Engineer: The target is a SnoaL-like domain-containing protein from Mycobacteriaceae, possibly just one domain: MLILEGPADGADIVTDVMGRWKAGVDFHRPEQVAALFTEDALFQGLHPDPTRGTAAIIDYYAGQPQDLWAEFALLTCRRYTAGMIVGYLAVDFHAGTRSVTSTHLTVVLVHGSTGWHIAHYHVSLIP

The starting nanobody, numbered sequentially like the target, is: QVQLQESGGGLVQAGGSLRLSCAASERVGRIQVAGWFRQAPGREREFLAQIFFGDGDTYYAESVKDRTTISRDNAKNTVYLEMNNLNADDTGIYFCAAIAIKLTNKFSDKRYWGQGTQVTVSS

The predicted pose of the binder on its target:
Amino acid sequence: MLILEGPADGADIVTDVMGRWKAGVDFHRPEQVAALFTEDALFQGLHPDPTRGTAAIIDYYAGQPQDLWAEFALLTCRRYTAGMIVGYLAVDFHAGTRSVTSTHLTVVLVHGSTGWHIAHYHVSLIP
Amino acid sequence: QVQLQESGGGLVQAGGSLRLSCAASERVGRIQVAGWFRQAPGREREFLAQIFFGDGDTYYAESVKDRTTISRDNAKNTVYLEMNNLNADDTGIYFCAAIAIKLTNKFSDKRYWGQGTQVTVSS
């Protein structure tokens, strides 16, 4: 008997969380973006030094241009446990119509009492 | 052609209510999240409310949450804003904004802004 393989486990969860992330980015809502993260999340933007916690995430997104917006595509994801999913995405960051920065993003999602949150965020530039 | 169409603006008496709607054309695709902003002359654009069309989850700006309701109609691809107990500080241009996905391509979700509708509160 052939077993049909379904889509990547956790893809809907990653897409939902990242869709909410995009809503916060596109509408310049730093507190809304930070609320998607765990309180002690590890966060690395396009700077080499990572940061910890939601206050640093708020500061990071507050410093972005008001006309920043993002497009993403889920490349793959892997569910390691019932409460842990790793997502790998392509993300294009647009500064209005002036420029596009193409990146790869890794997120680690964990399931807590209030749902799925990002515990680790690491973006790298695509040269 | 207009991608997001606001309606319901105009002159409102102080103490009254505004009721705005914003419909997305079929070309925009299905709204995933929509929100309302406003801008008074000489001021920065201010977030008011946002709603996720999937589960109806909402966010409100603290300054208006006690008198503001955002709602959606998935079948009409439309978001609504009701705000009560208006005063002169509520005068401005009200914009809807949405992120929407075309029916056949989930990687094409785009950010859209309406052109805005004027609301003027008189005493």

Analyst: All structures and binding changes here are computed, not measured.

Engineer: The first candidate combines F52L and I99K. In CDR2, F52 touches target R20 and A23; in CDR3, I99 touches target K22, A23, D26 and F27. Would this be a step backward?

Analyst: Yes, predicted binding worsens, so we keep the starting design. No reliable pose emerges. Lysine may suit a partly nonpolar pocket poorly, but neither swap is isolated.

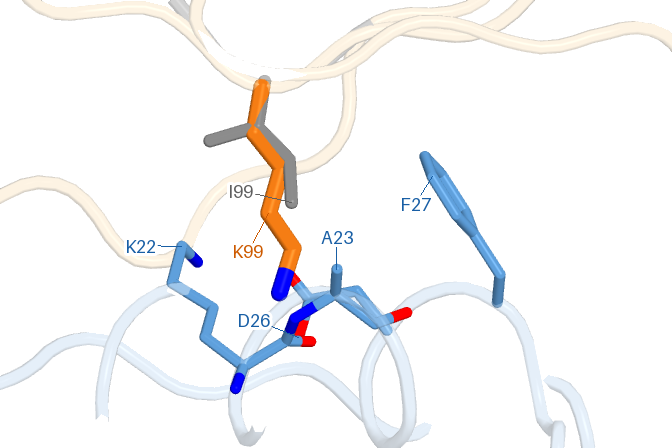
I99K laid onto the earlier pose near target K22, A23, D26 and F27, with the old side chain gray, the new orange and target residues blue. The close-ups each come from a single predicted structure, whose polar contacts are dashed; the discussion ignores those that don't recur across predictions.

Engineer: CDR3's R111 touches target D26 and W69 and hydrogen-bonds to the target's L68 backbone. Does R111K strengthen or weaken the complex?

Analyst: It weakens the modelled complex greatly and is dropped. The placement becomes uncertain, suggesting that positive charge alone cannot replace arginine's contacts.

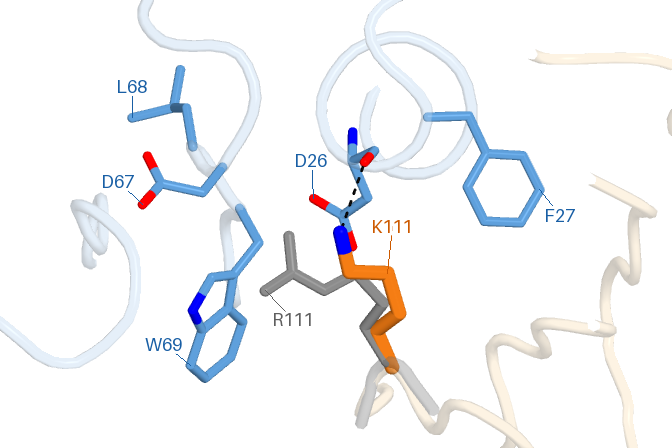
R111K beside target D26, L68 and W69.

Engineer: Take F107Y, S108A and R111I in CDR3. F107 touches target A73, S108 has no lasting contact, and R111 is as before. Do they reduce the binder's hold?

Analyst: No, the predicted hold becomes much firmer, making this the working design. Y107 meets target F72, A108 grazes E71 and F72, and I111 meets F27. Nonpolar contact with those rings may help, though the swaps share the credit. Evidently 111 needs no charge here.

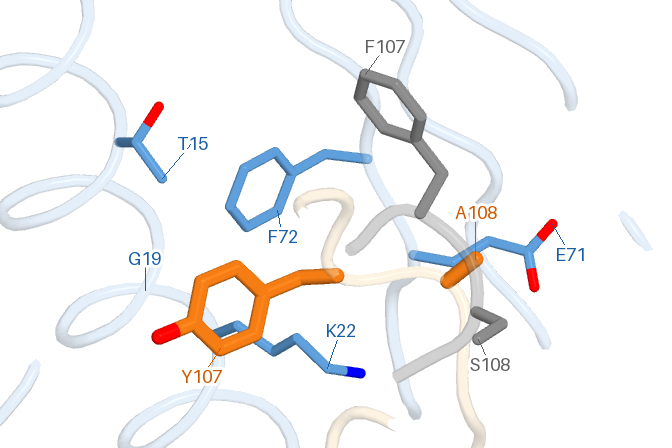
F107Y and S108A near target E71 and F72, with the old binder laid onto the new pose.

Engineer: So if I introduce I99P, replacing the isoleucine against target K22, A23, D26 and F27, does binding go down?

Analyst: Yes, it drops sharply in the prediction, so I99 stays. No dependable pose results. Proline probably distorts the base of CDR3 and covers less of that helix.

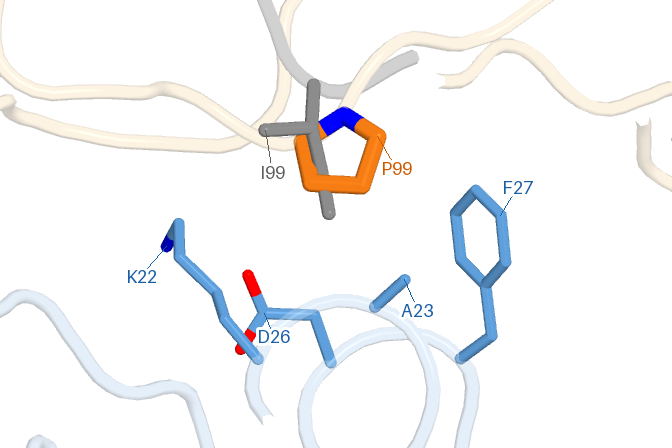
I99P near target K22, A23, D26 and F27.

Engineer: A34, in CDR1, only brushes target F27. Should I expect A34P to leave binding intact, or change it?

Analyst: Expect a large change for the worse, so A34 stays. The pose is unresolved. With so little contact to lose, the likely problem is proline disrupting the nanobody's own backbone.

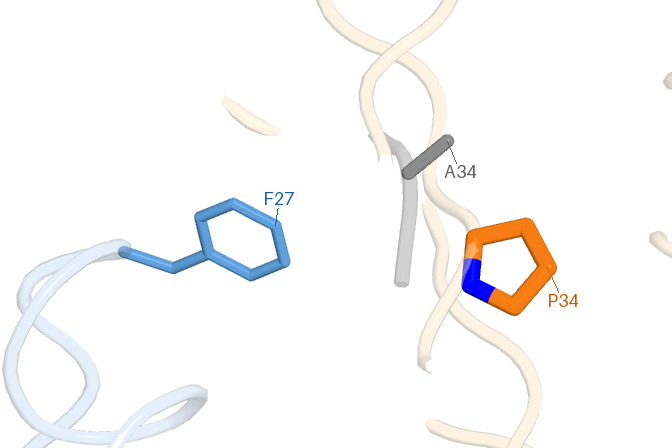
A34P near target F27.

Engineer: The binder's Q32, in CDR1, has no consistent contact, while CDR3's A97 touches target F27. Would Q32F with A97V set us back?

Analyst: No, it is a large predicted step forward and the new working design. F32 lies against target D16, G19 and R20, and V97 keeps the F27 contact. Glycine's missing side chain plausibly leaves room for a ring. The pose also shifts, giving the binder's Y60 a backbone hydrogen bond to target R29 while some contacts disappear, so neither swap gets sole credit.

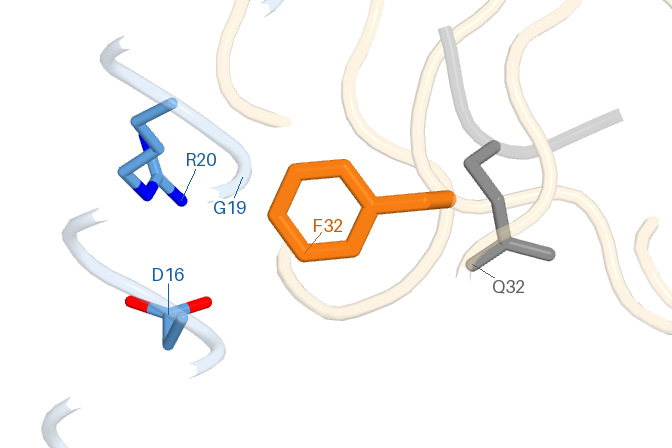
Q32F against target D16, G19 and R20.

Engineer: CDR3's L103 and T104 make no stable contact. Do L103F and T104Y strengthen or weaken the complex?

Analyst: They are predicted to weaken it, and are discarded. F103 reaches target T15 and F72 and bonds backbone to backbone with L74, which Y104 also touches. But the binder's F32, I99 and I111 lose target D16, A23 and D26 respectively. The gains may come at the established interface's expense.

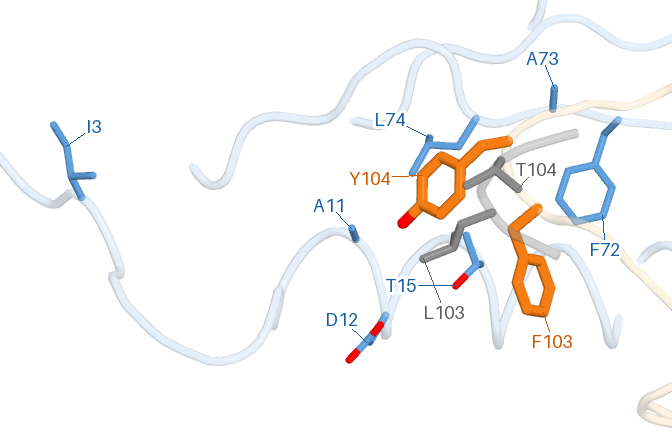
L103F and T104Y near target T15, F72 and L74.

Engineer: D109, in CDR3, just grazes target E71. Does D109M loosen the hold?

Analyst: No, the computed hold becomes firmer, and this is now the working design. M109 fits among target T15, G19, K22 and F72, and the binder's A108 gains target A73. Methionine probably fills a groove between helix and strand while removing a negative charge near E71.

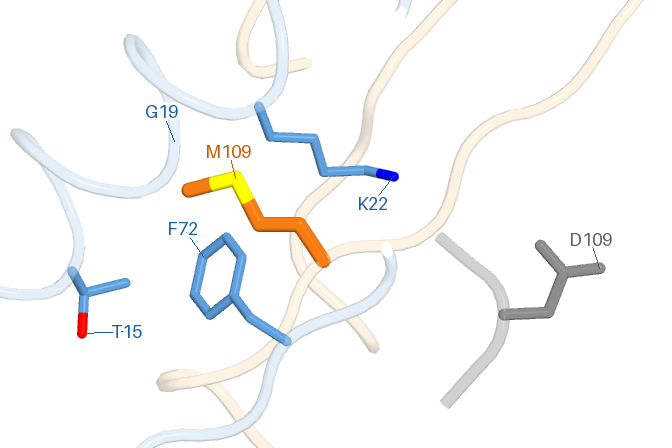
D109M among target T15, G19, K22 and F72, with the old binder laid onto the new pose.

Engineer: CDR1's V33 touches target F27, F52 touches target R20 and A23, and A108 touches target A73. With V33Q, F52Y and A108V, does binding go down?

Analyst: Yes, predicted binding drops, so none is kept. Q33 moves to target A23, Y52 hydrogen-bonds to D16 and still touches R20, and V108 retains A73. Salt bridges form elsewhere, but the binder's D57 loses its bridge to target R20, and M109 loses target K22. Giving up valine's nonpolar contact may contribute.

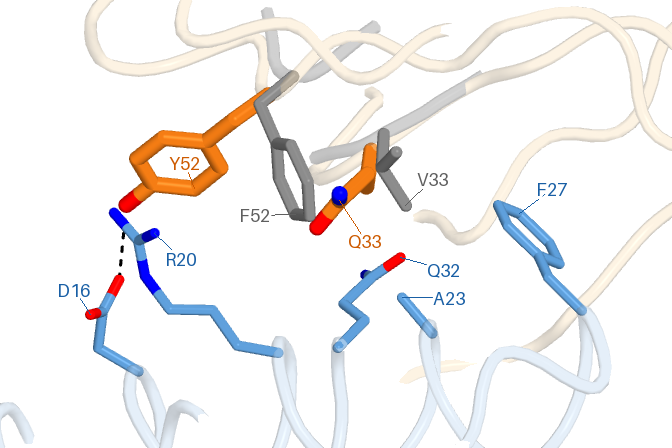
F52Y and V33Q near target D16, R20, A23 and F27.

Engineer: CDR2's Y59 touches target Q32; I99 touches target K22, A23 and F27; I111 touches target D26 and W69. Should Y59R, I99V and I111T change binding?

Analyst: They leave predicted binding about intact, and are not adopted. R59 sits near the like-charged target R20, and V99 retains only K22. T111 keeps W69 and hydrogen-bonds to K22, D26 and, through backbone, E71. Gains and losses may cancel.

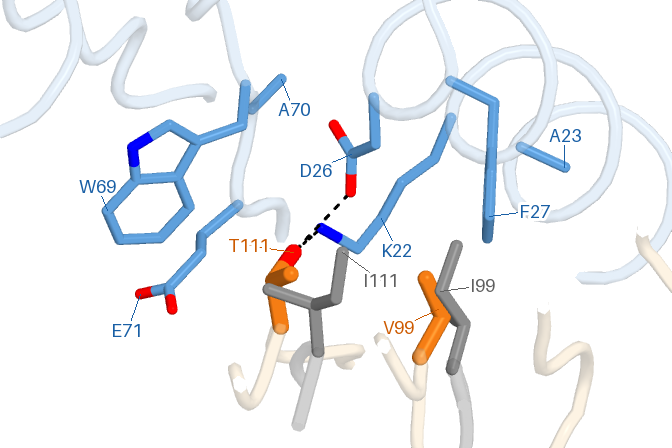
I111T and I99V near target K22, D26, W69 and E71.

Engineer: Y59 rests against target Q32, while Y107 now touches target A11 and L74, bonding backbone to backbone with L74. Would Y59W with Y107F be a step backward?

Analyst: No, the prediction is more like standing still, so both tyrosines stay. The new rings preserve those contacts, suggesting neither hydroxyl is essential.

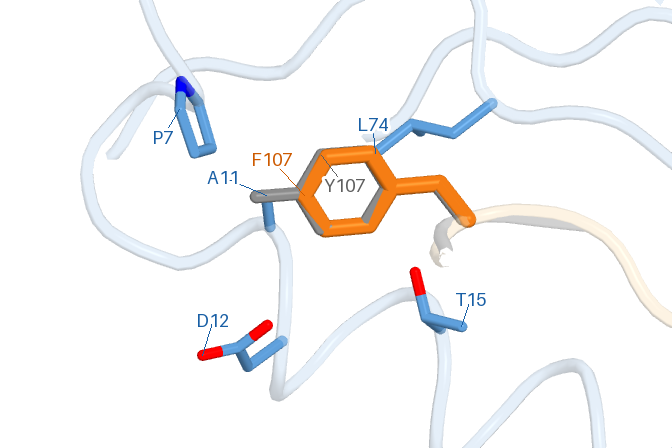
Y107F near target A11 and L74.

Engineer: F32 covers target D16, G19 and R20, CDR2's D55 forms a salt bridge with R20, and CDR3's N105 skims target A73. Do F32I, D55K and N105I strengthen or weaken the complex?

Analyst: They weaken it greatly in the model and are rejected. None of the new residues holds a contact. Losing the flat ring and reversing a charge beside R20 could both be costly.

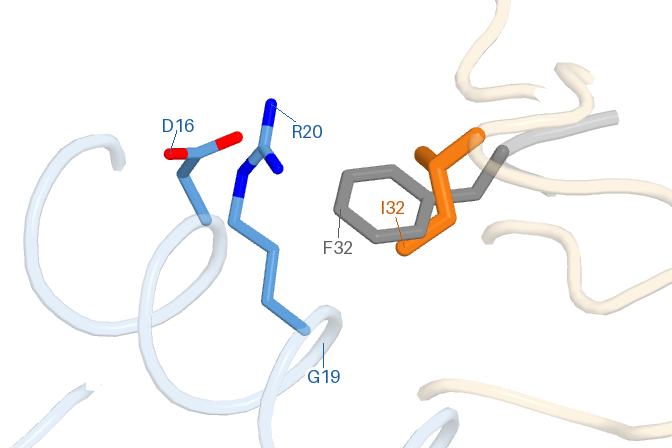
F32I near target D16, G19 and R20.

Engineer: With F32 on that same patch and Y107 against target A11 and L74, do F32Y and Y107D reduce the hold?

Analyst: Yes, the predicted hold is reduced, so the working design stands. Y32 keeps target G19 and hydrogen-bonds to R20's backbone but loses D16. D107 touches target A73 instead, without the L74 backbone bond. Aspartate probably suits that nonpolar spot poorly, though either swap could be responsible.

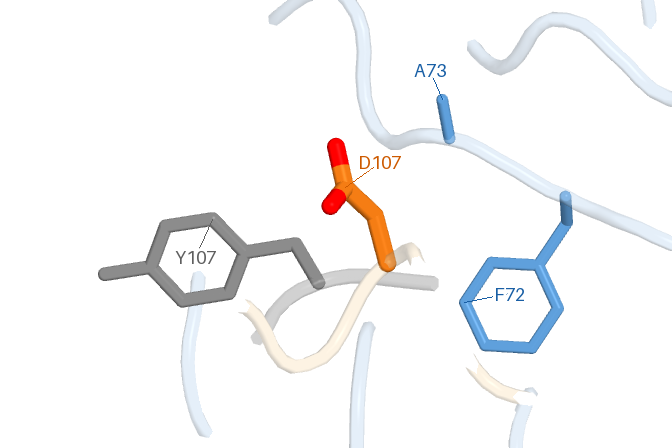
Y107D near target F72 and A73, with the old binder laid onto the new pose.

Engineer: CDR2's G54 and CDR3's I101 and L103 have no regular target partners. If I introduce G54S, I101Y and L103S, does binding fall?

Analyst: No, it is predicted to hold steady, and we carry none forward. Y101 merely brushes target T15 and the serines stay unengaged, which likely explains the indifference.

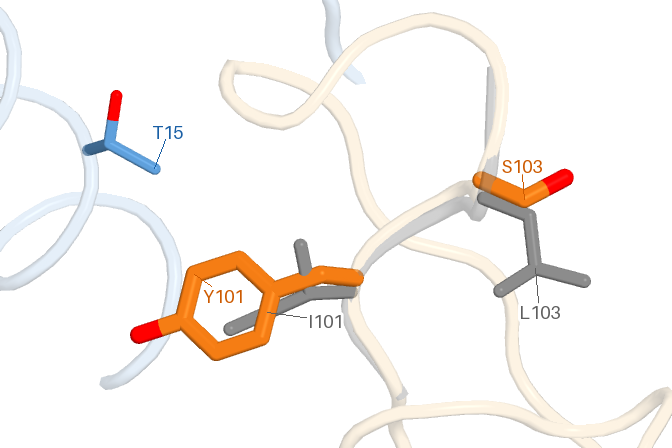
I101Y and L103S near target T15.

Engineer: F52 lies against target R20 and A23. Should I expect F52Y alone to change binding?

Analyst: Expect it to stay much the same; F52 remains. Y52 keeps R20 and hydrogen-bonds to target Q32, perhaps offsetting the loss of A23 and of the binder's D57 salt bridge. So this swap alone doesn't explain the earlier setback with V33Q and A108V.

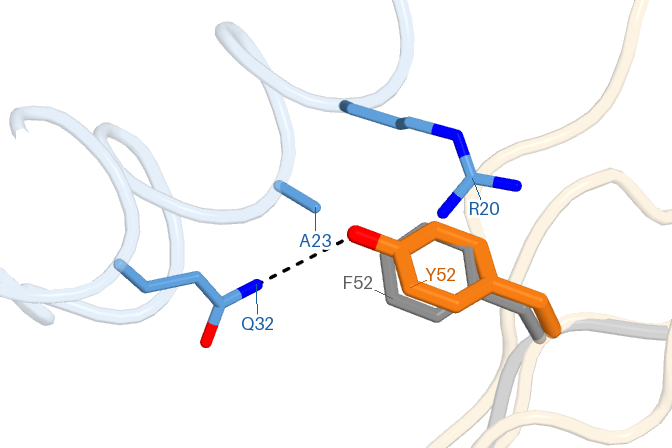
F52Y near target R20, A23 and Q32.

Engineer: V33 contacts target F27, F52 contacts target R20 and A23, and I111 contacts target D26 and W69. Would V33T, F52L and I111L set us back?

Analyst: No, modelled binding hardly moves, and we pass on them. T33 grazes target A23, L52 keeps R20, and L111 keeps both partners, though the D57 bridge goes. Tolerance of leucine at 52 hints that I99K drove the first candidate's loss, albeit in a different background.

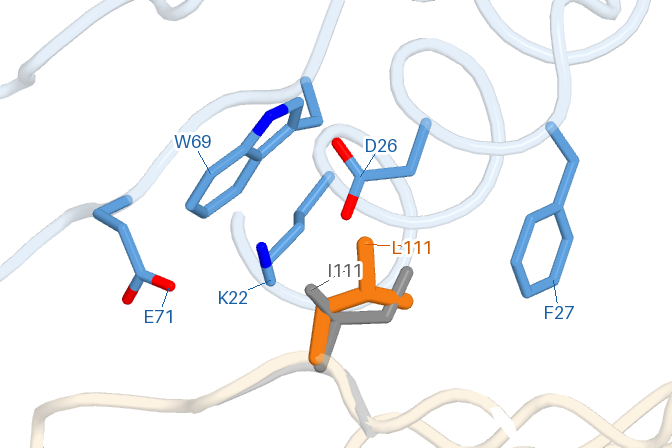
I111L near target D26 and W69.

Engineer: Does Y59V, removing the ring beside target Q32, strengthen or weaken the complex?

Analyst: Neither, by the prediction, so Y59 stays. V59 only skims target R29 and Q32, while the binder's F52 loses target A23 and D57 its bridge. These contacts seem dispensable.

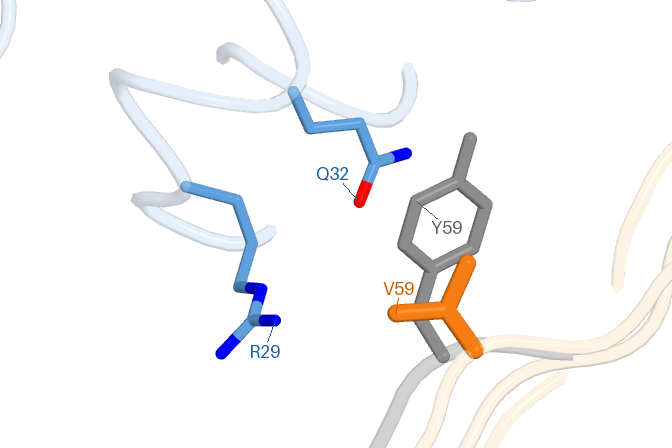
Y59V near target R29 and Q32.

Engineer: CDR1's G29 has no persistent contact, and D57 pairs with target R20. Do G29S and D57E reduce the hold?

Analyst: No, the computed hold is essentially unaffected, and neither is kept. S29 stays unengaged and E57 preserves the salt bridge, so either acid apparently reaches.

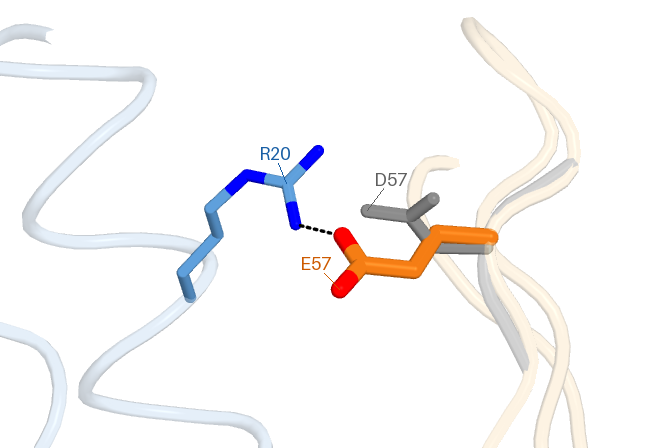
D57E beside target R20.

Engineer: Which design is best overall?

Analyst: The one carrying Q32F, A97V, F107Y, S108A, D109M and R111I, with a confidently modelled interface and far better predicted binding than the start: QVQLQESGGGLVQAGGSLRLSCAASERVGRIFVAGWFRQAPGREREFLAQIFFGDGDTYYAESVKDRTTISRDNAKNTVYLEMNNLNADDTGIYFCVAIAIKLTNKYAMKIYWGQGTQVTVSS

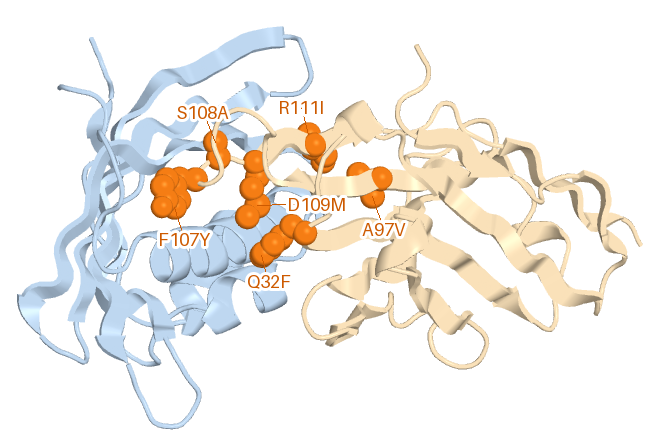
The whole final complex, with the target pale blue, the binder pale orange and side chains that differ from the start as orange spheres.

Engineer: What does this target want from a binder?

Analyst: The predictions favor nonpolar coverage of its helical face and neighboring strand. That means phenylalanine at binder position 32 over target G19, methionine at 109 between T15, K22 and F72, and an aromatic at 107 against A11 and L74. Target F27 is surrounded by the binder's V33, V97, I99 and framework F37 and F47. Position 111 accepts isoleucine, leucine or threonine beside target W69, and an acid at 55 complements target R20. Positions 52 and 59 are forgiving, and the bridge from 57 appears optional.

The predictions disfavor proline at 34 or 99 and lysine at 111. With less certainty, because the swaps came in combinations, they also disfavor lysine at 55 or 99, aspartate at 107, replacing F32, and paired aromatics at 103 and 104.